# Nanobody substitutions against a type II methyltransferase

The target is a type II methyltransferase, or possibly one domain of it. Its binding site is largely helical, with exposed hydrophobic side chains bordered by charged loops and the chain's C-terminus.

Target sequence: MMLPQNKIIHGDCIEILKNFPDNSFDLIFADPPYNLQLPQNRKLLRENGTEVIPVNDEWDKFESYEDYDNFTENWIKECQRVLKPTGTIWVMGMYHNIFRVGKIMQDLGLWFLNDVIWIKIDAMPNFNGRRFTNNHETLIWAVKNKNCKNYTFNNEFLKQMNGGEQMKDTDWVFKICRGPERLKDENGIKAHPTQKPFKLIQQVLLSASKKGDIVLDPFLGSGTTAVVANVLDRKWIGIEKEKKYVDLANNRVKNYENK

Starting nanobody sequence: DVQLVESGGGLVQAGGSLRLSCAASGFTLSRTFMYWGRQAPGKGREWVSFILEILGLTAYASSVKGRFTISRDNAKNTLYLQMNNLKPEDTALYYCAKRDSPDVNEPLSWGQGTQVTVSS

Predicted complex (target, then binder):
Amino acid sequence: MMLPQNKIIHGDCIEILKNFPDNSFDLIFADPPYNLQLPQNRKLLRENGTEVIPVNDEWDKFESYEDYDNFTENWIKECQRVLKPTGTIWVMGMYHNIFRVGKIMQDLGLWFLNDVIWIKIDAMPNFNGRRFTNNHETLIWAVKNKNCKNYTFNNEFLKQMNGGEQMKDTDWVFKICRGPERLKDENGIKAHPTQKPFKLIQQVLLSASKKGDIVLDPFLGSGTTAVVANVLDRKWIGIEKEKKYVDLANNRVKNYENK
Amino acid sequence: DVQLVESGGGLVQAGGSLRLSCAASGFTLSRTFMYWGRQAPGKGREWVSFILEILGLTAYASSVKGRFTISRDNAKNTLYLQMNNLKPEDTALYYCAKRDSPDVNEPLSWGQGTQVTVSS
């Protein structure tokens, strides 16, 4: 089956990935469900009085850790199959899921290059006052297997990003997506609950891809990966299960094509 | 055809300021990686700053960070480098450049350069 290019595919990523050939993608960026288990009826407020809308969408709910692990193994196995030997995969998570994700990736034979920590400026506080504020998320960066040594790492450009010096740290400090960057629906409500900032995604793509590389995002969401890949003249495929978010992401890409 | 023409160089005392201009033609600035580089006498060319406007991306060499500012005027298709608090070690032939594609491994296309001389 020939790969569609620069398209968002509506559907379940596991089912769609089965139709893609082995060794098709140069970079995979995956931001899977985090398995957040927040109480359904509790309201949380920010310091400015606006409501914090907890993640309670059906796509981020799992009945057990076993269900989450089975889901996680299934999509990672397909991603590993479609990843080129010269390609890399980036998987995001936080303390609810990342340790399970990491174990599953290693059990499948993916070889870790780094665990990169996104340190979030102005992270949302823990409203219960019973633990520390979570101010970071993890990106696991890996190759297909331990024998894959010819992957893209744009070292000279990253040195330019760091003032001409070798980038020595895996702690990436970026603001969360809020204010003018935050997408809004027609009612002024955030259009996607977990929109990722441009600067995070551009760091990934500028680090580990080149022009004409084929980028996959199996959990596309609001379309940040598609926008950045499109601007950087990478070829891309996004997969999104929720039609609402497919429409959001398509409009977003179209708007950047018109700029 | 693609052209890059630098101007605004000159002689300035240490601590002074200059603004360099790069008039560009044959392509659109906003979607192009645009660079300022420089070459001091007897040394290799080094990058100074770059911008990719469509993604809001800028960066500076550590030797100029906080003193130099890259910008553009898309209506005039012109790239700028505002240089403040100049030092004698900033003396160099300054070039603007573009990357021919958004692949950061592709070569740069350079202008002719404009001389900046900073007296101590």

All structures and binding effects described here are predicted by computation rather than measured in a laboratory. Numbering runs sequentially along each chain, without an antibody scheme.

Initially, the binder's three variable loops, CDR1 to CDR3, cover target Phe157, Met161, Val231 and Leu232, while its framework reaches target Gln160 and Gly163. Each round modifies the baseline, meaning the best design so far.

## Round 1: Ile54Tyr

Due to Ile54Tyr, the predicted interaction is severely undermined. In CDR2, Ile54 rests against target Val231 and Tyr256. The tyrosine variant cannot be placed reliably, so it is only an inference that its ring is too bulky here. Isoleucine stays.

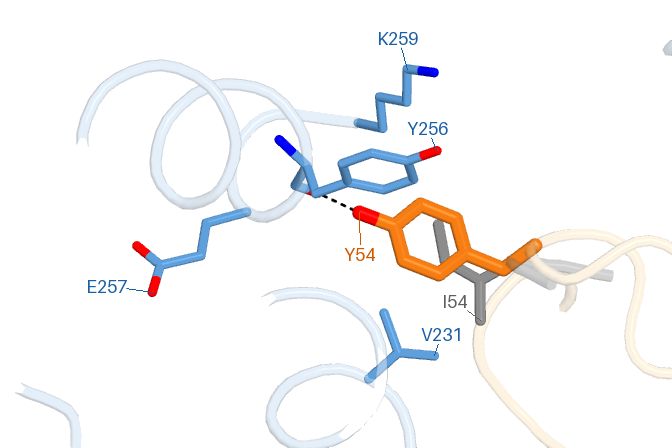
Ile54Tyr near target Val231 and Tyr256, with the old side chain gray, the new one orange and target residues blue. Dashes in these pictures mark polar contacts in a single prediction; a bond that most other predictions lack is treated as absent in the text.

## Round 2: Pro102Gly

The expected consequence of Pro102Gly is roughly preserved binding. This CDR3 position loses its packing against target Leu232 and Asp233 but keeps its backbone hydrogen bond to Arg234, suggesting that the proline ring contributes little. The baseline is unchanged.

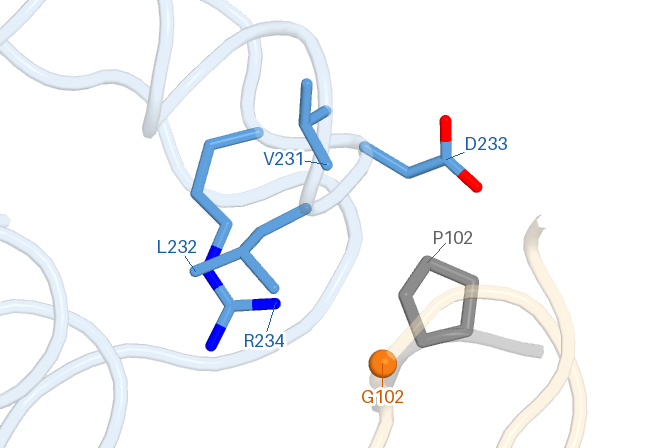
Pro102Gly beside target Leu232, Asp233 and Arg234.

## Round 3: Pro102Tyr/Asp103Glu

Following Pro102Tyr/Asp103Glu, the nanobody is predicted to bind far more weakly. Baseline Asp103 lies against target Lys210 and Lys211. Glutamate keeps the complementary charge, but both substitutions add bulk and may crowd CDR3. No dependable structure is available to confirm this, and neither is kept.

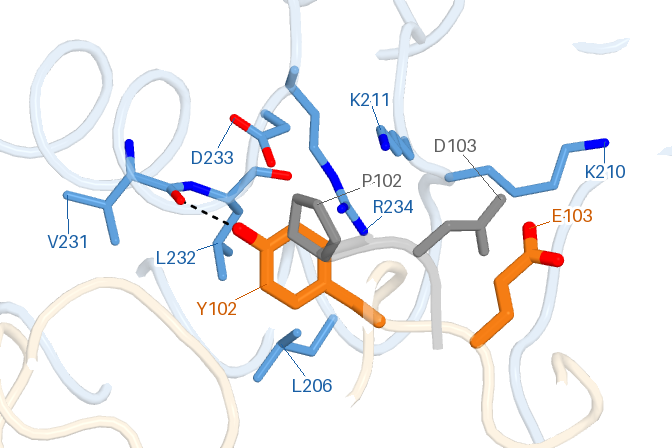
Pro102Tyr/Asp103Glu among target Lys210, Lys211, Leu232 and Arg234.

## Round 4: Ile54Tyr/Ala59Ser

With Ile54Tyr/Ala59Ser in place, the modelled binder appears to underperform the baseline. Ala59 in CDR2 only grazes target Gln160 and Met161, and the variant's contacts are uncertain. Tyrosine, already unfavorable alone, is the likelier cause. Both are dropped.

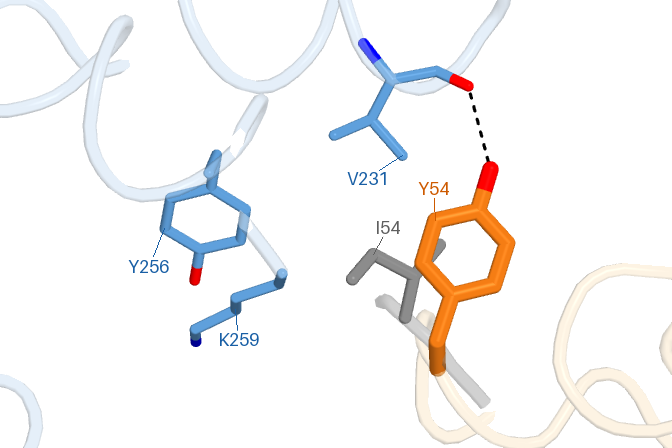
Ile54Tyr with target Val231, Tyr256 and Lys259.

## Round 5: Ile54Leu/Asp103Asn

When it comes to Ile54Leu/Asp103Asn, predicted binding gets worse. Leucine moves a branch point beside target Val231, while asparagine removes a negative charge near target Lys210 and Lys211. Either could matter, and the variant has no trustworthy placement. The baseline stands.

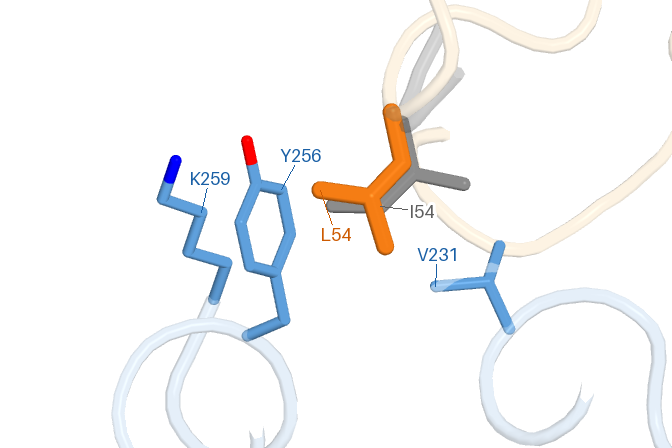
Ile54Leu near target Val231 and Tyr256.

## Round 6: Ser30Asn/Pro102Asn

Due to Ser30Asn/Pro102Asn, the computed interaction is reinforced. Binder Asn102 retains the contacts with target Leu232 and Arg234, and adds hydrogen bonds from its side chain to the Val231 backbone and from its backbone to Asp233. In CDR1, position 30 goes from no stable contact to brushing target Lys259. The new hydrogen bonds are a plausible explanation, although neither substitution is tested alone. Both enter the baseline.

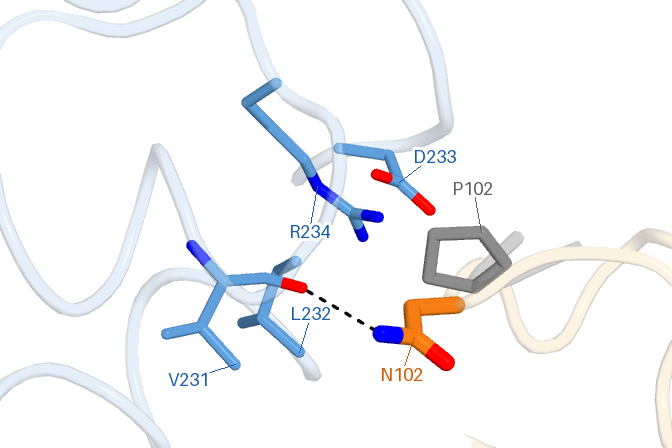
Pro102Asn alongside target Val231, Leu232, Asp233 and Arg234.

## Round 7: Asn102Asp/Asn105Phe

The predicted consequence of Asn102Asp/Asn105Phe is strengthened binding. Binder position 102 exchanges its earlier contacts for packing against target Phe157 and Leu206 and a salt bridge, a pairing of opposite charges, with Arg234. Binder position 105 gives up a hydrogen bond to target Asn154 and only skims Glu156. Nearby, binder Val104 gains contact with target Glu156, while binder Asp103 loses contacts with the lysines. The salt bridge may outweigh these losses, but several things change together. Both substitutions carry forward.

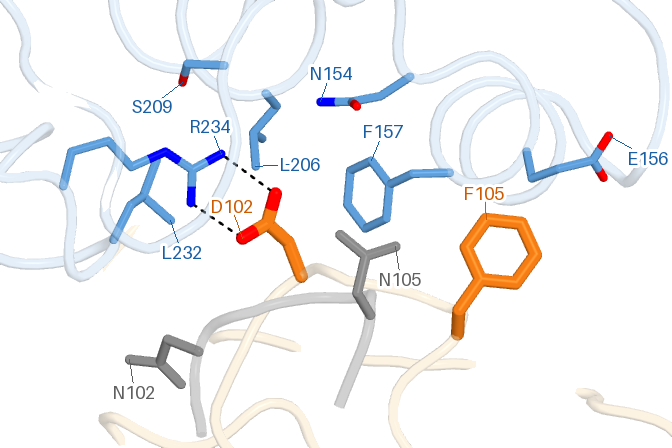
Asn102Asp/Asn105Phe near target Glu156, Phe157 and Arg234, with the old binder overlaid on the new pose.

## Round 8: Thr58Val/Ser101Gln

Following Thr58Val/Ser101Gln, the nanobody is expected to bind much more weakly. Thr58 in CDR2 scarcely reaches target Met161, whereas Ser101 in CDR3 sits against target Lys211. Glutamine may be too long, or the threonine hydroxyl may support its loop; the modelled complex is too uncertain to decide. Neither is retained.

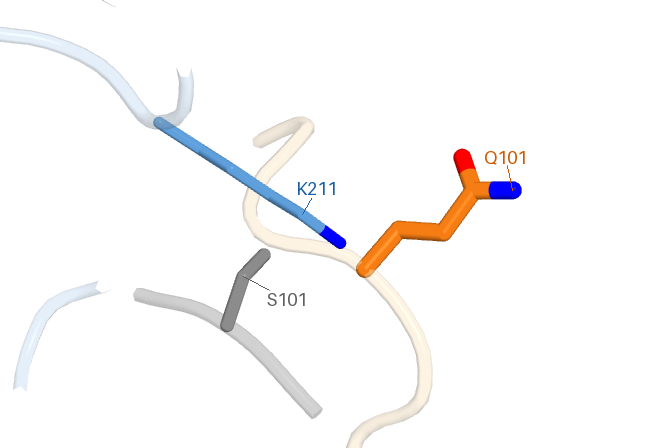
Ser101Gln beside target Lys211, with the variant overlaid on the earlier pose.

## Round 9: Thr28Asn

With Thr28Asn in place, the nanobody is predicted to outbind the baseline. Thr28 in CDR1 makes no lasting contact, but asparagine hydrogen-bonds to the backbone of target Lys259, probably because its amide reaches farther. Binder Arg31 also gains packing against that lysine. Asn28 joins the baseline.

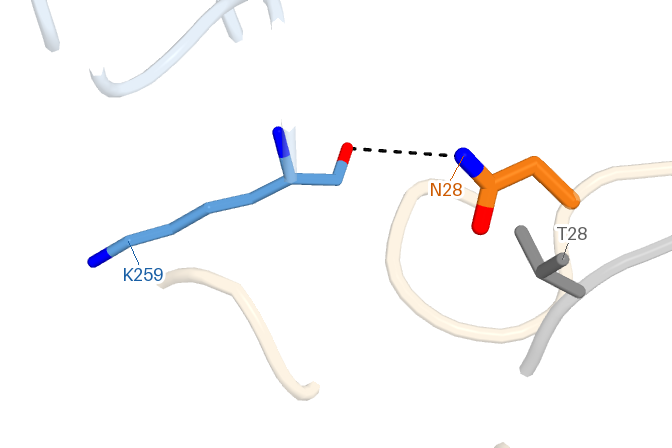
Thr28Asn next to target Lys259.

## Round 10: Asp102Asn

As for Asp102Asn, computed binding gets far worse. Asparagine still lies against target Phe157 and Leu206, but the Arg234 salt bridge becomes a hydrogen bond. New hydrogen bonds to the target's Leu206 backbone, and from binder Arg99 to target Gln160, do not compensate. Because the two side chains are nearly the same size, this points to charge as the valuable feature. Asp102 stays.

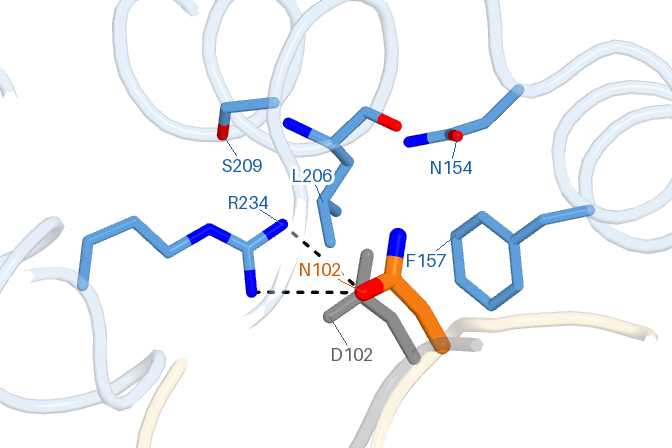
Asp102Asn among target Phe157, Leu206 and Arg234.

## Round 11: Phe50Leu/Ile54Gln

Due to Phe50Leu/Ile54Gln, the modelled interaction is greatly undermined. In CDR2, Leu50 keeps target Gln160 and Met161 but loses Phe157. Binder Gln54 adds hydrogen bonds with target Tyr256 but loses Lys259, and binder Arg31 loses contacts with both. Lost aromatic packing and a disturbed C-terminal patch could each contribute. The pair is discarded.

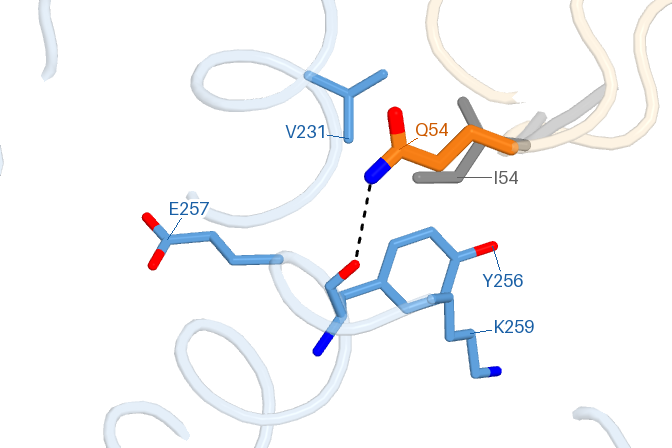
Ile54Gln near target Val231, Tyr256 and Lys259.

## Round 12: Phe33Tyr/Val104Ile

The computed consequence of Phe33Tyr/Val104Ile is sharply weakened binding. Phe33 in CDR1 nestles against target Phe157 and Leu232, whereas tyrosine only grazes Leu206 and Leu232. Binder Ile104 keeps valine's partners, target Glu156 and Phe157, while binder Ile54 loses target Tyr256. A hydroxyl may be unwelcome in this hydrophobic patch, though its effect is not isolated. The baseline holds.

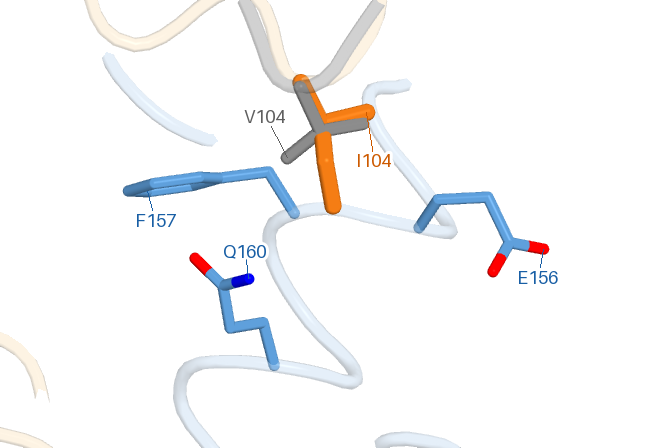
Val104Ile beside target Glu156 and Phe157.

## Round 13: Leu55Ile/Gly56Ile

Following Leu55Ile/Gly56Ile, the nanobody is predicted to bind more weakly. In CDR2, position 55 still meets target Gln202, Val231 and Leu232, and position 56 still brushes target Lys199. These contacts do not explain the decline; perhaps the loop needs glycine's backbone freedom. Neither substitution is kept.

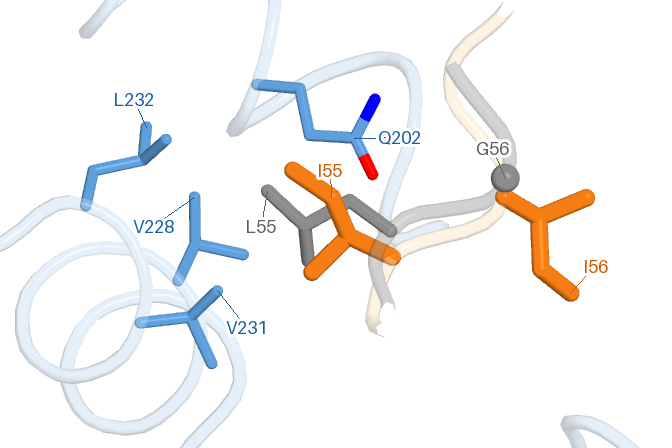
Leu55Ile/Gly56Ile near target Gln202, Val231 and Leu232.

## Round 14: Val104Asn/Phe105His

With Val104Asn/Phe105His in place, the modelled binder appears to fall far below the baseline. Binder Asn104 stays against target Phe157 and trades packing on Glu156 for a hydrogen bond to its backbone. Binder His105 loses the Glu156 packing that phenylalanine makes in the current baseline. This stretch of CDR3 seems to prefer nonpolar side chains, and both substitutions are dropped.

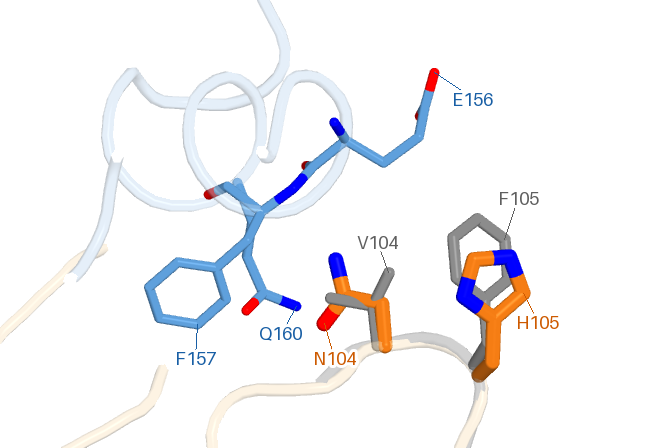
Val104Asn/Phe105His alongside target Glu156 and Phe157.

## Round 15: Asn28Trp/Ile54Ser

When it comes to Asn28Trp/Ile54Ser, expected binding gets much worse. Tryptophan forfeits the hydrogen bond to target Lys259, and the small serine hardly reaches target Val231 and Tyr256. Binder Arg31 also loses its contacts with target Tyr256 and Lys259, suggesting a looser hold on the whole C-terminus. The baseline remains.

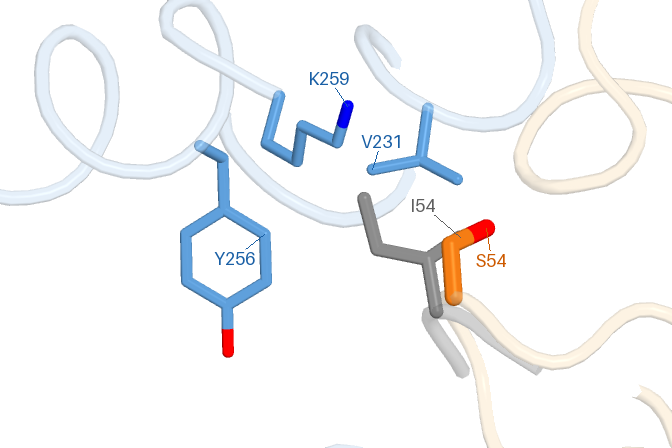
Ile54Ser near target Val231, Tyr256 and Lys259.

## Round 16: Asp100Asn

Due to Asp100Asn, the predicted interaction is badly undermined. Asp100 in CDR3 makes only glancing contact with target Lys211 and Asp233. Asparagine has no stable contact, and binder Phe105 loses target Glu156. Such small changes hardly explain so large an effect, although the charge might shape the loop or attract the lysine. Aspartate stays.

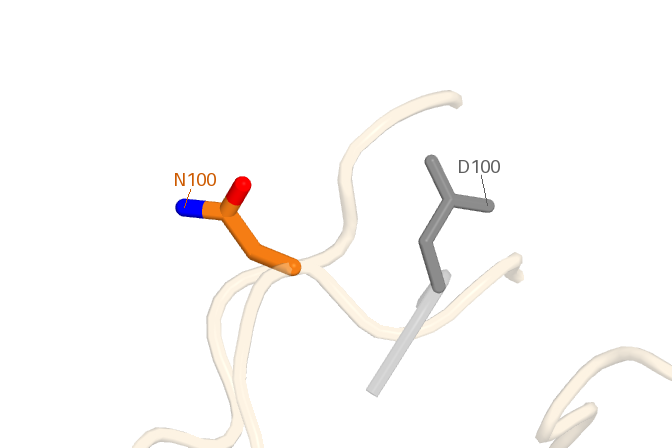
Asp100Asn, with the old binder overlaid on the new pose and no target residue close enough to draw.

## What this target wants from a binder

The best design comes from round 9 and carries Thr28Asn/Ser30Asn/Pro102Asp/Asn105Phe. Its predicted binding is far better than the start's, with moderate confidence in the modelled interface.

Final sequence: DVQLVESGGGLVQAGGSLRLSCAASGFNLNRTFMYWGRQAPGKGREWVSFILEILGLTAYASSVKGRFTISRDNAKNTLYLQMNNLKPEDTALYYCAKRDSDDVFEPLSWGQGTQVTVSS

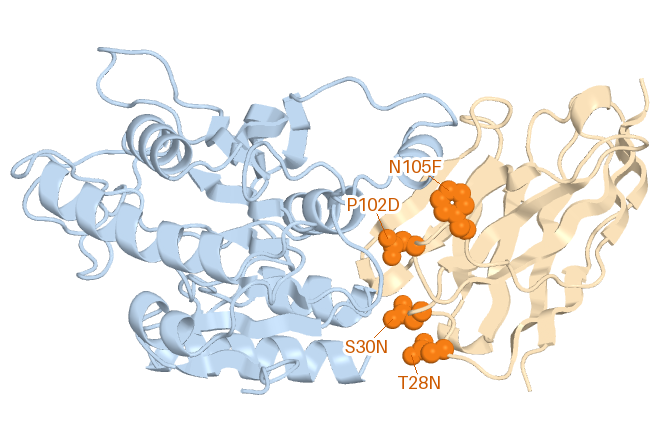
The final complex, with the target pale blue, the binder pale orange and side chains that differ from the start as orange spheres.

The predictions favor a hydrophobic center: binder Phe33, Phe50 and Val104 around target Phe157, binder Ile54 and Leu55 against target Val231, and binder Phe105 at the edge on target Glu156. Much of this evidence comes from paired substitutions, so individual preferences are tentative.

Single substitutions support three polar choices in the binder: a negative Asp102 facing target Arg234, Asn28 reaching the backbone of target Lys259, and Asp100 despite its sparse contacts. The predictions disfavor neutralizing either aspartate or placing tyrosine at position 54. Less certainly, they argue against making the hydrophobic positions more polar or enlarging binder Gly56 and Ser101.